User: What surface does this nanobody cover on its target, a DUF6584 family protein from Psychrobacter?

Target: MTEAELRNGIDKIIRNNDIDTAIHNIKGYMRLRYGHPFLCENLANLYIEKNDFRQAGKYIFYKENLSKQDREILSVYFTYFGNDKINILKDLIAEGTKSPVRIDYDVKVELFIMMNEVKSENGFLPKFMWNWYYHFESKFKKDSRYSQLSQSTRR

Starting nanobody: QVQLVESGGGVVQPGRSLRLSCAASGFTVSTSDMGWYRQAPGKQRELVASILGKLGFTNYADSVKGRFTISRDNSKNTMYLQMNSLKPEDTAVYYCAKFEIYRLRLITYWGQGTQVTVSS

The two are predicted to dock like this:
Amino acid sequence: MTEAELRNGIDKIIRNNDIDTAIHNIKGYMRLRYGHPFLCENLANLYIEKNDFRQAGKYIFYKENLSKQDREILSVYFTYFGNDKINILKDLIAEGTKSPVRIDYDVKVELFIMMNEVKSENGFLPKFMWNWYYHFESKFKKDSRYSQLSQSTRR
Amino acid sequence: QVQLVESGGGVVQPGRSLRLSCAASGFTVSTSDMGWYRQAPGKQRELVASILGKLGFTNYADSVKGRFTISRDNSKNTMYLQMNSLKPEDTAVYYCAKFEIYRLRLITYWGQGTQVTVSS
């Protein structure tokens, strides 16, 4: 399935269904594309329409570009969890149990930094983070920013 | 420079009311993400109420829902917390907070805090 075919399919789902059915069907696409920026943008918009800002904030986290409204809703999301990194990561990661290959690169970087902070602060990496953490680590070991990312999380 | 100054705390009997104020400078209250936190002795600081962005989305902790009301007054650049039906469990230092999203993180600016004591 090309990106154009994916976008066209999502547009049809939203146009032809009630909001709850549209959310359900788009989540079906997320099974193999968890955290895909376009899917998350559309889920976020539907949850905003429902005034479900906890769910909207979850998917806004994965967007490529954040509007001012998006940042306000993301504040709602973080404050819902008391800004606790472990609980936030439990919510962000819980649906993605497999390799997170469709997530925007800059979002992967921020997730990796956050997970390193948890690892440093706790002295161990919680099990629910292992698949994502080691996937990101293997990808970032050759990145010129890897040393910088590791040092910032220890501070 | 962001500055937050709380006032309006005090000692009151259970069932009474107080209104806390947070006078802000260095930013506009009516378009910002702000909230009230409290910290009781020996406990962690917890979010009590928030009011977010220009649209003014509000949220409340379950323990205060229906009793507390967050609001703001743009002409005075001030946020308020109206606390009704106060209980001994509401005894805490109350902090005004301003939120900011930076690189997918929530950054918080704190006021100095104001003491609220509810005692029979």

Expert: It covers a mostly helical surface, centred on target residues R71 to T79 and extending to V107, E110, M114 and E117. Numbering is sequential along each chain, with no antibody scheme. All structures and outcomes here are computed, not measured.

User: Call the best design so far the incumbent. True or false: with R105->K in CDR3, the nanobody binds less well.

Expert: True, predicted binding is far worse. Binder R105 rests against target M114 and forms a salt bridge with E117, whereas the mutant has no reliable placement. Lysine keeps the charge, so arginine's reach or broad guanidinium group may matter.

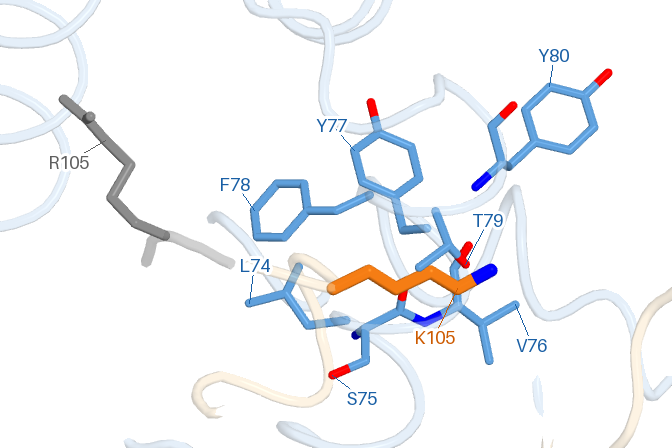
R105->K, overlaid on the earlier pose, with the old side chain gray, the new one orange and target L74 to Y80 blue. Throughout, dashed lines are the polar contacts of just the one model drawn; the text counts only contacts that most of the models share.

User: Tell me plainly whether I101->Y in CDR3 helps or harms binding.

Expert: It harms predicted binding severely. Binder I101 nestles against target R71, L74 and F78. With tyrosine, no convincing complex emerges, perhaps because the ring is too bulky.

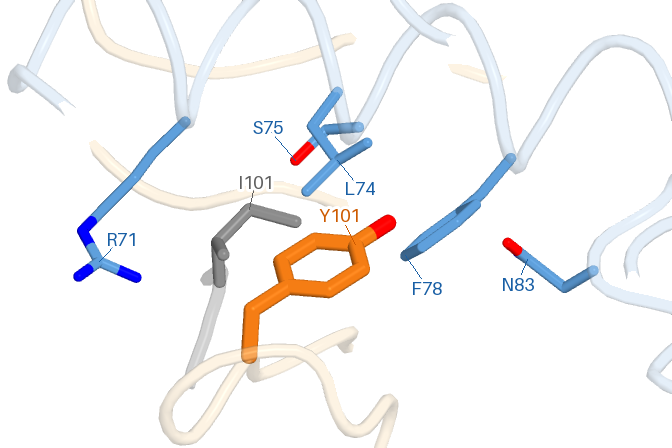
I101->Y with target R71, L74, S75, F78 and N83.

User: Might the R105->L mutant bind more poorly?

Expert: Yes, much poorer binding is expected, and its docking is uncertain. Leucine could in principle pack against target M114, but cannot replace the salt bridge to E117. Apparently neither charge nor hydrophobicity alone stands in for arginine.

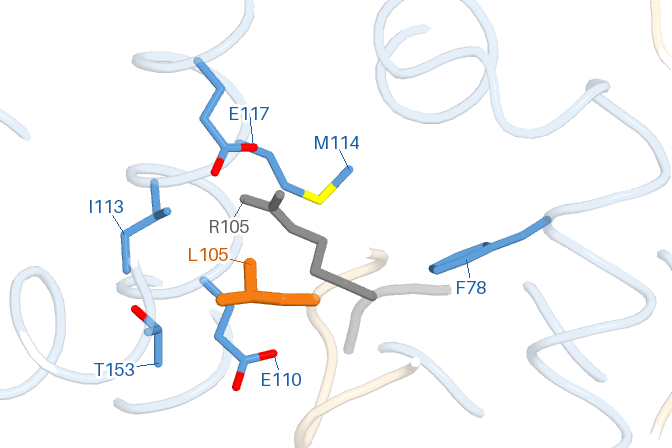
R105->L with target F78, E110, I113, M114 and E117.

User: Would R103->K in CDR3 help or hurt the interaction?

Expert: Neither, really, in the predictions, so the incumbent stays. Both side chains only graze target E110, which may explain the tolerance. Elsewhere, binder L52 loses contact with target S75.

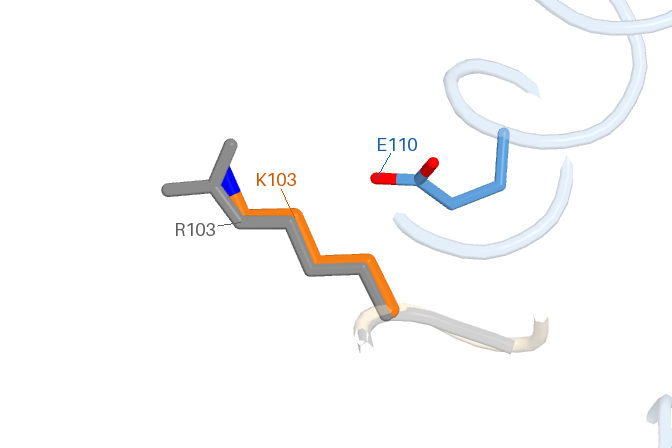
R103->K with target E110.

User: Is L52->S in CDR2 a gain or a loss?

Expert: A predicted gain, and this mutant becomes the incumbent. Leucine lies against target S75 and V76, while serine touches target E72 and hydrogen bonds to it. The nanobody shifts, bringing its L55 against target E72 and its I101 against target S75. Binder F99 leaves target T79, and binder L106 loses its contact with target S75 and its backbone hydrogen bond to N83. A small donor beside an acidic residue plausibly outweighs those losses.

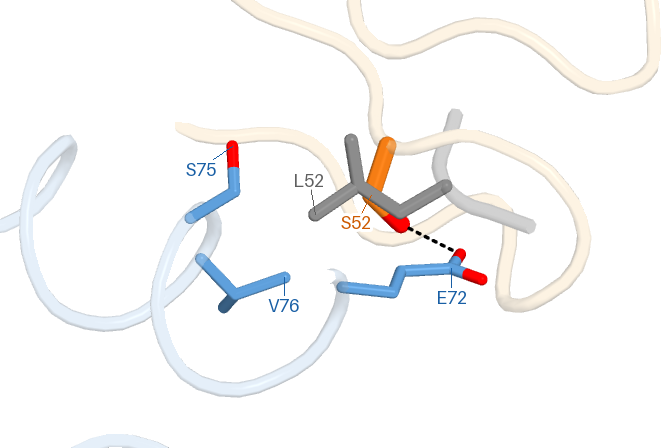
L52->S with target E72, S75 and V76.

User: Would you expect S52->K to destabilise the complex?

Expert: Yes, strong destabilisation is predicted. Despite its positive charge, lysine gives up serine's hydrogen bond to target E72 and lies against V76 and T79. The pose moves, and binder L55 also stops packing against target E72. Lysine is probably too long for serine's role.

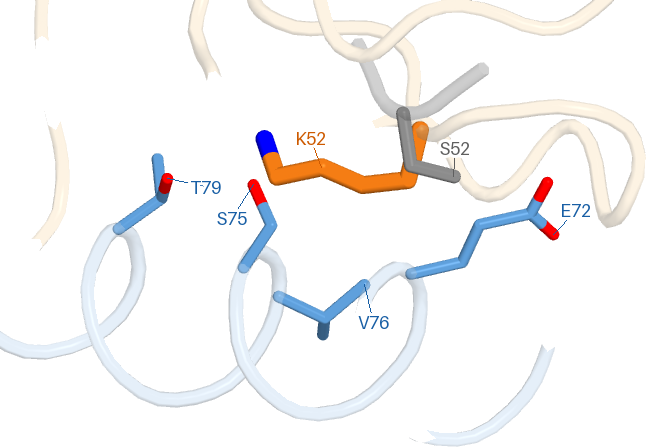
S52->K with target E72, S75, V76 and T79.

User: True or false: with L55->D in CDR2, binding falls below the incumbent's.

Expert: True, it is predicted to bind less well. Binder L55 packs against target F53 and E72, with a backbone hydrogen bond to E72. Aspartate finds no lasting contact, possibly because E72 repels it. The nanobody repositions, gaining a hydrogen bond from its Y37 to target D84 but losing the one from its D33 to target S75.

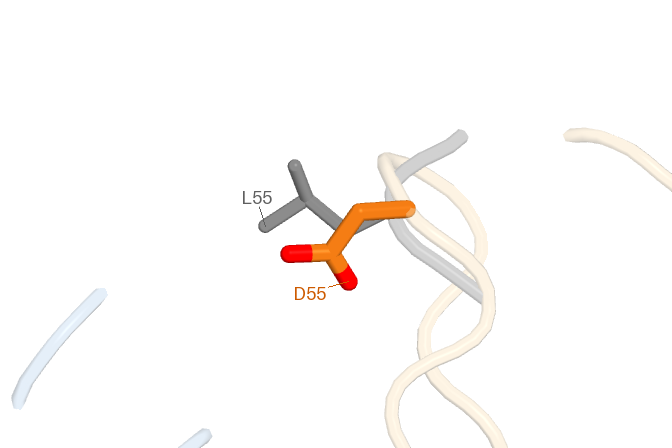
L55->D, with the old binder overlaid on the new pose and no target residue near enough to draw.

User: Does F57->P in CDR2 help or harm?

Expert: Neither, as modelled, and the incumbent stays. Phenylalanine touches target F53 and V76, while proline keeps only V76. Binder F99 and L106 regain target T79 and S75 respectively, which may compensate.

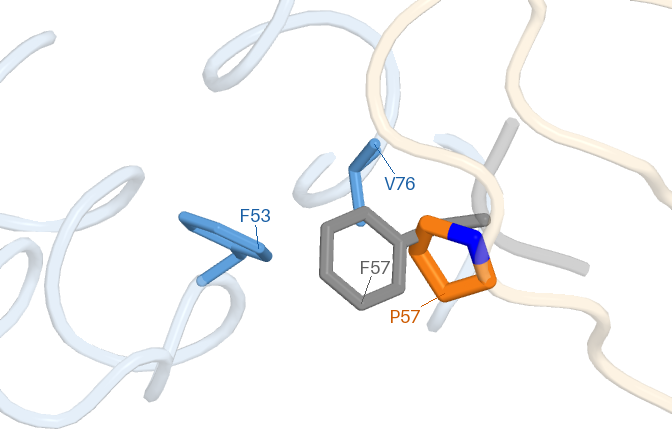
F57->P with target F53 and V76.

User: Might I101->Y, now alongside S52, bind more poorly than the incumbent?

Expert: Yes, far poorer binding is expected. Isoleucine contacts target L74, S75 and F78. Tyrosine hydrogen bonds to target N83 but loses L74, and a salt bridge between binder R103 and target E110 disappears. The new hydrogen bond seems a poor trade for snug nonpolar packing.

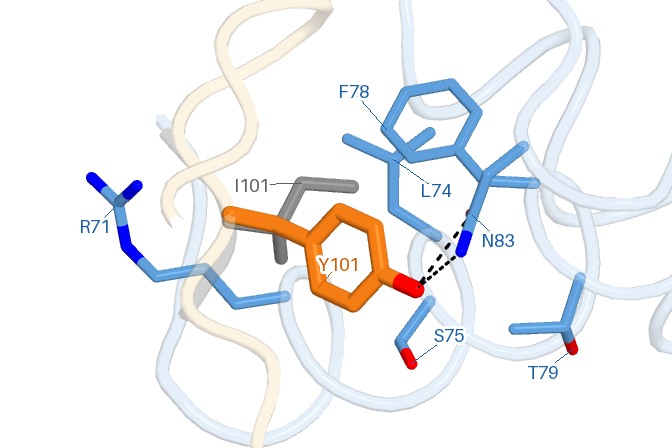
I101->Y with target L74, S75, F78 and N83.

User: Would I101->L help or hurt?

Expert: It hurts predicted binding. Leucine keeps target L74 and F78 but loses S75. The pose shifts, moving binder F57 off target V76 and onto Q69 and E72. Since these side chains are the same size, the branching pattern probably matters.

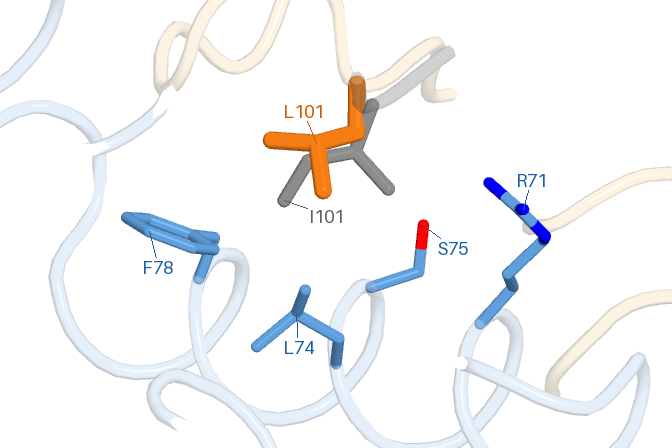
I101->L with target R71, L74, S75 and F78.

User: In your view, is N59->T in CDR2 a gain or a loss?

Expert: A large predicted loss. Both residues hydrogen bond to target T79 and lean on Y80, so the local contacts do not explain it. Binder R103 loses its salt bridge to target E110, though that need not be the cause.

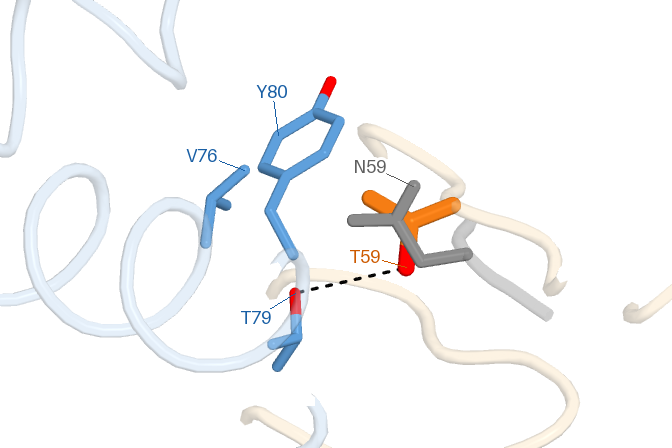
N59->T with target V76, T79 and Y80.

User: Would you expect I101->N to destabilise the complex?

Expert: Yes, the modelled complex fares far worse. Packing against target L74, S75 and F78 gives way to a glancing contact with R71. A polar amide likely suits this largely nonpolar patch poorly.

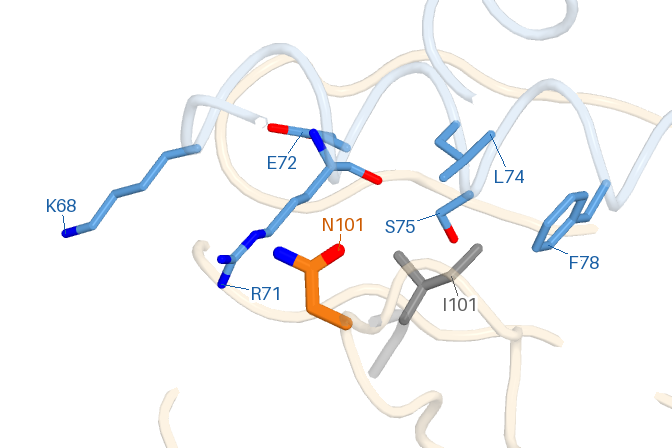
I101->N with target R71, L74, S75 and F78.

User: True or false: G56->Y in CDR2 weakens binding.

Expert: False, predicted binding is about the same, and the incumbent stays. Glycine only brushes target E72, and tyrosine makes no persistent contact, so its ring may face solvent. Binder R103 loses its salt bridge to target E110 here too, suggesting that bridge is dispensable.

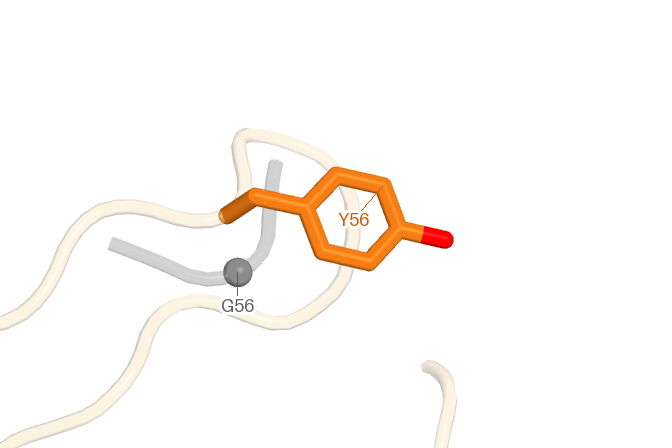
G56->Y, with no target residue near enough to draw.

User: Tell me plainly whether S52->T helps or harms.

Expert: It harms predicted binding greatly. Serine hydrogen bonds to target E72, but the threonine mutant cannot be placed with confidence. Threonine keeps the hydroxyl, so its extra methyl may crowd the site.

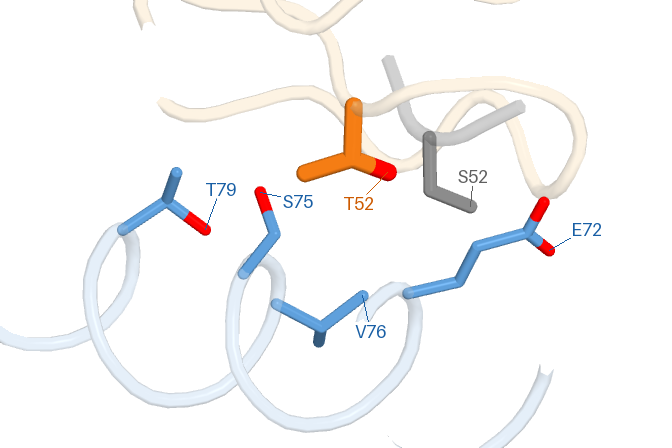
S52->T with target E72, S75, V76 and T79.

User: Might the F57->V mutant bind more poorly?

Expert: No, it is expected to bind better, and it becomes the incumbent. Valine keeps phenylalanine's contacts with target F53 and V76. Binder F99 and L106 regain target T79 and S75, binder R103 stops packing against target E110, and binder R105 nears the like-charged target K85. Those changes also accompany proline without a net gain, so valine's advantage may lie in being compact while still reaching target F53.

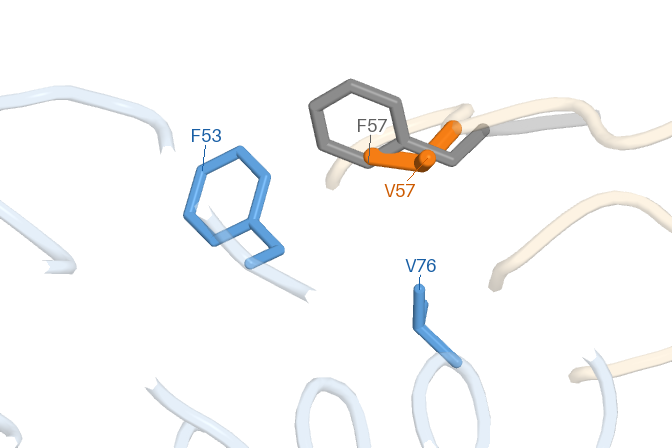
F57->V with target F53 and V76.

User: Which design ranks highest overall?

Expert: The mutant carrying the substitutions L52->S and F57->V. It has a confidently modelled interface and is predicted to bind far better than the start.

Its sequence: QVQLVESGGGVVQPGRSLRLSCAASGFTVSTSDMGWYRQAPGKQRELVASISGKLGVTNYADSVKGRFTISRDNSKNTMYLQMNSLKPEDTAVYYCAKFEIYRLRLITYWGQGTQVTVSS

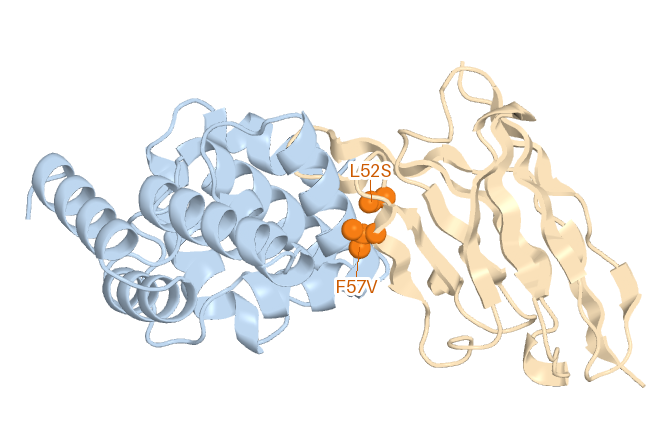
The whole final complex, with the target pale blue, the binder pale orange and the substituted side chains as orange spheres.

User: What does this target want from a binder?

Expert: In CDR3, the predictions favor isoleucine at 101 against target L74 and F78, and arginine at 105 against target M114 and E117. Binder L104 adds packing with target F61 and V107, and binder L106 with target F78 and N83, though neither is varied here.

In CDR2, they favor a small hydrogen bond donor, serine, at 52 beside target E72. Nonpolar side chains suit the patch around target F53, with leucine at binder position 55 and valine at 57. Asparagine is preferred to threonine at 59, for unclear reasons, while positions 56 and 103 tolerate the substitutions tried.

On the binder, the predictions argue against anything bulkier than serine at 52, an acid at 55, lysine or leucine at 105, and an aromatic, polar or differently branched side chain at 101.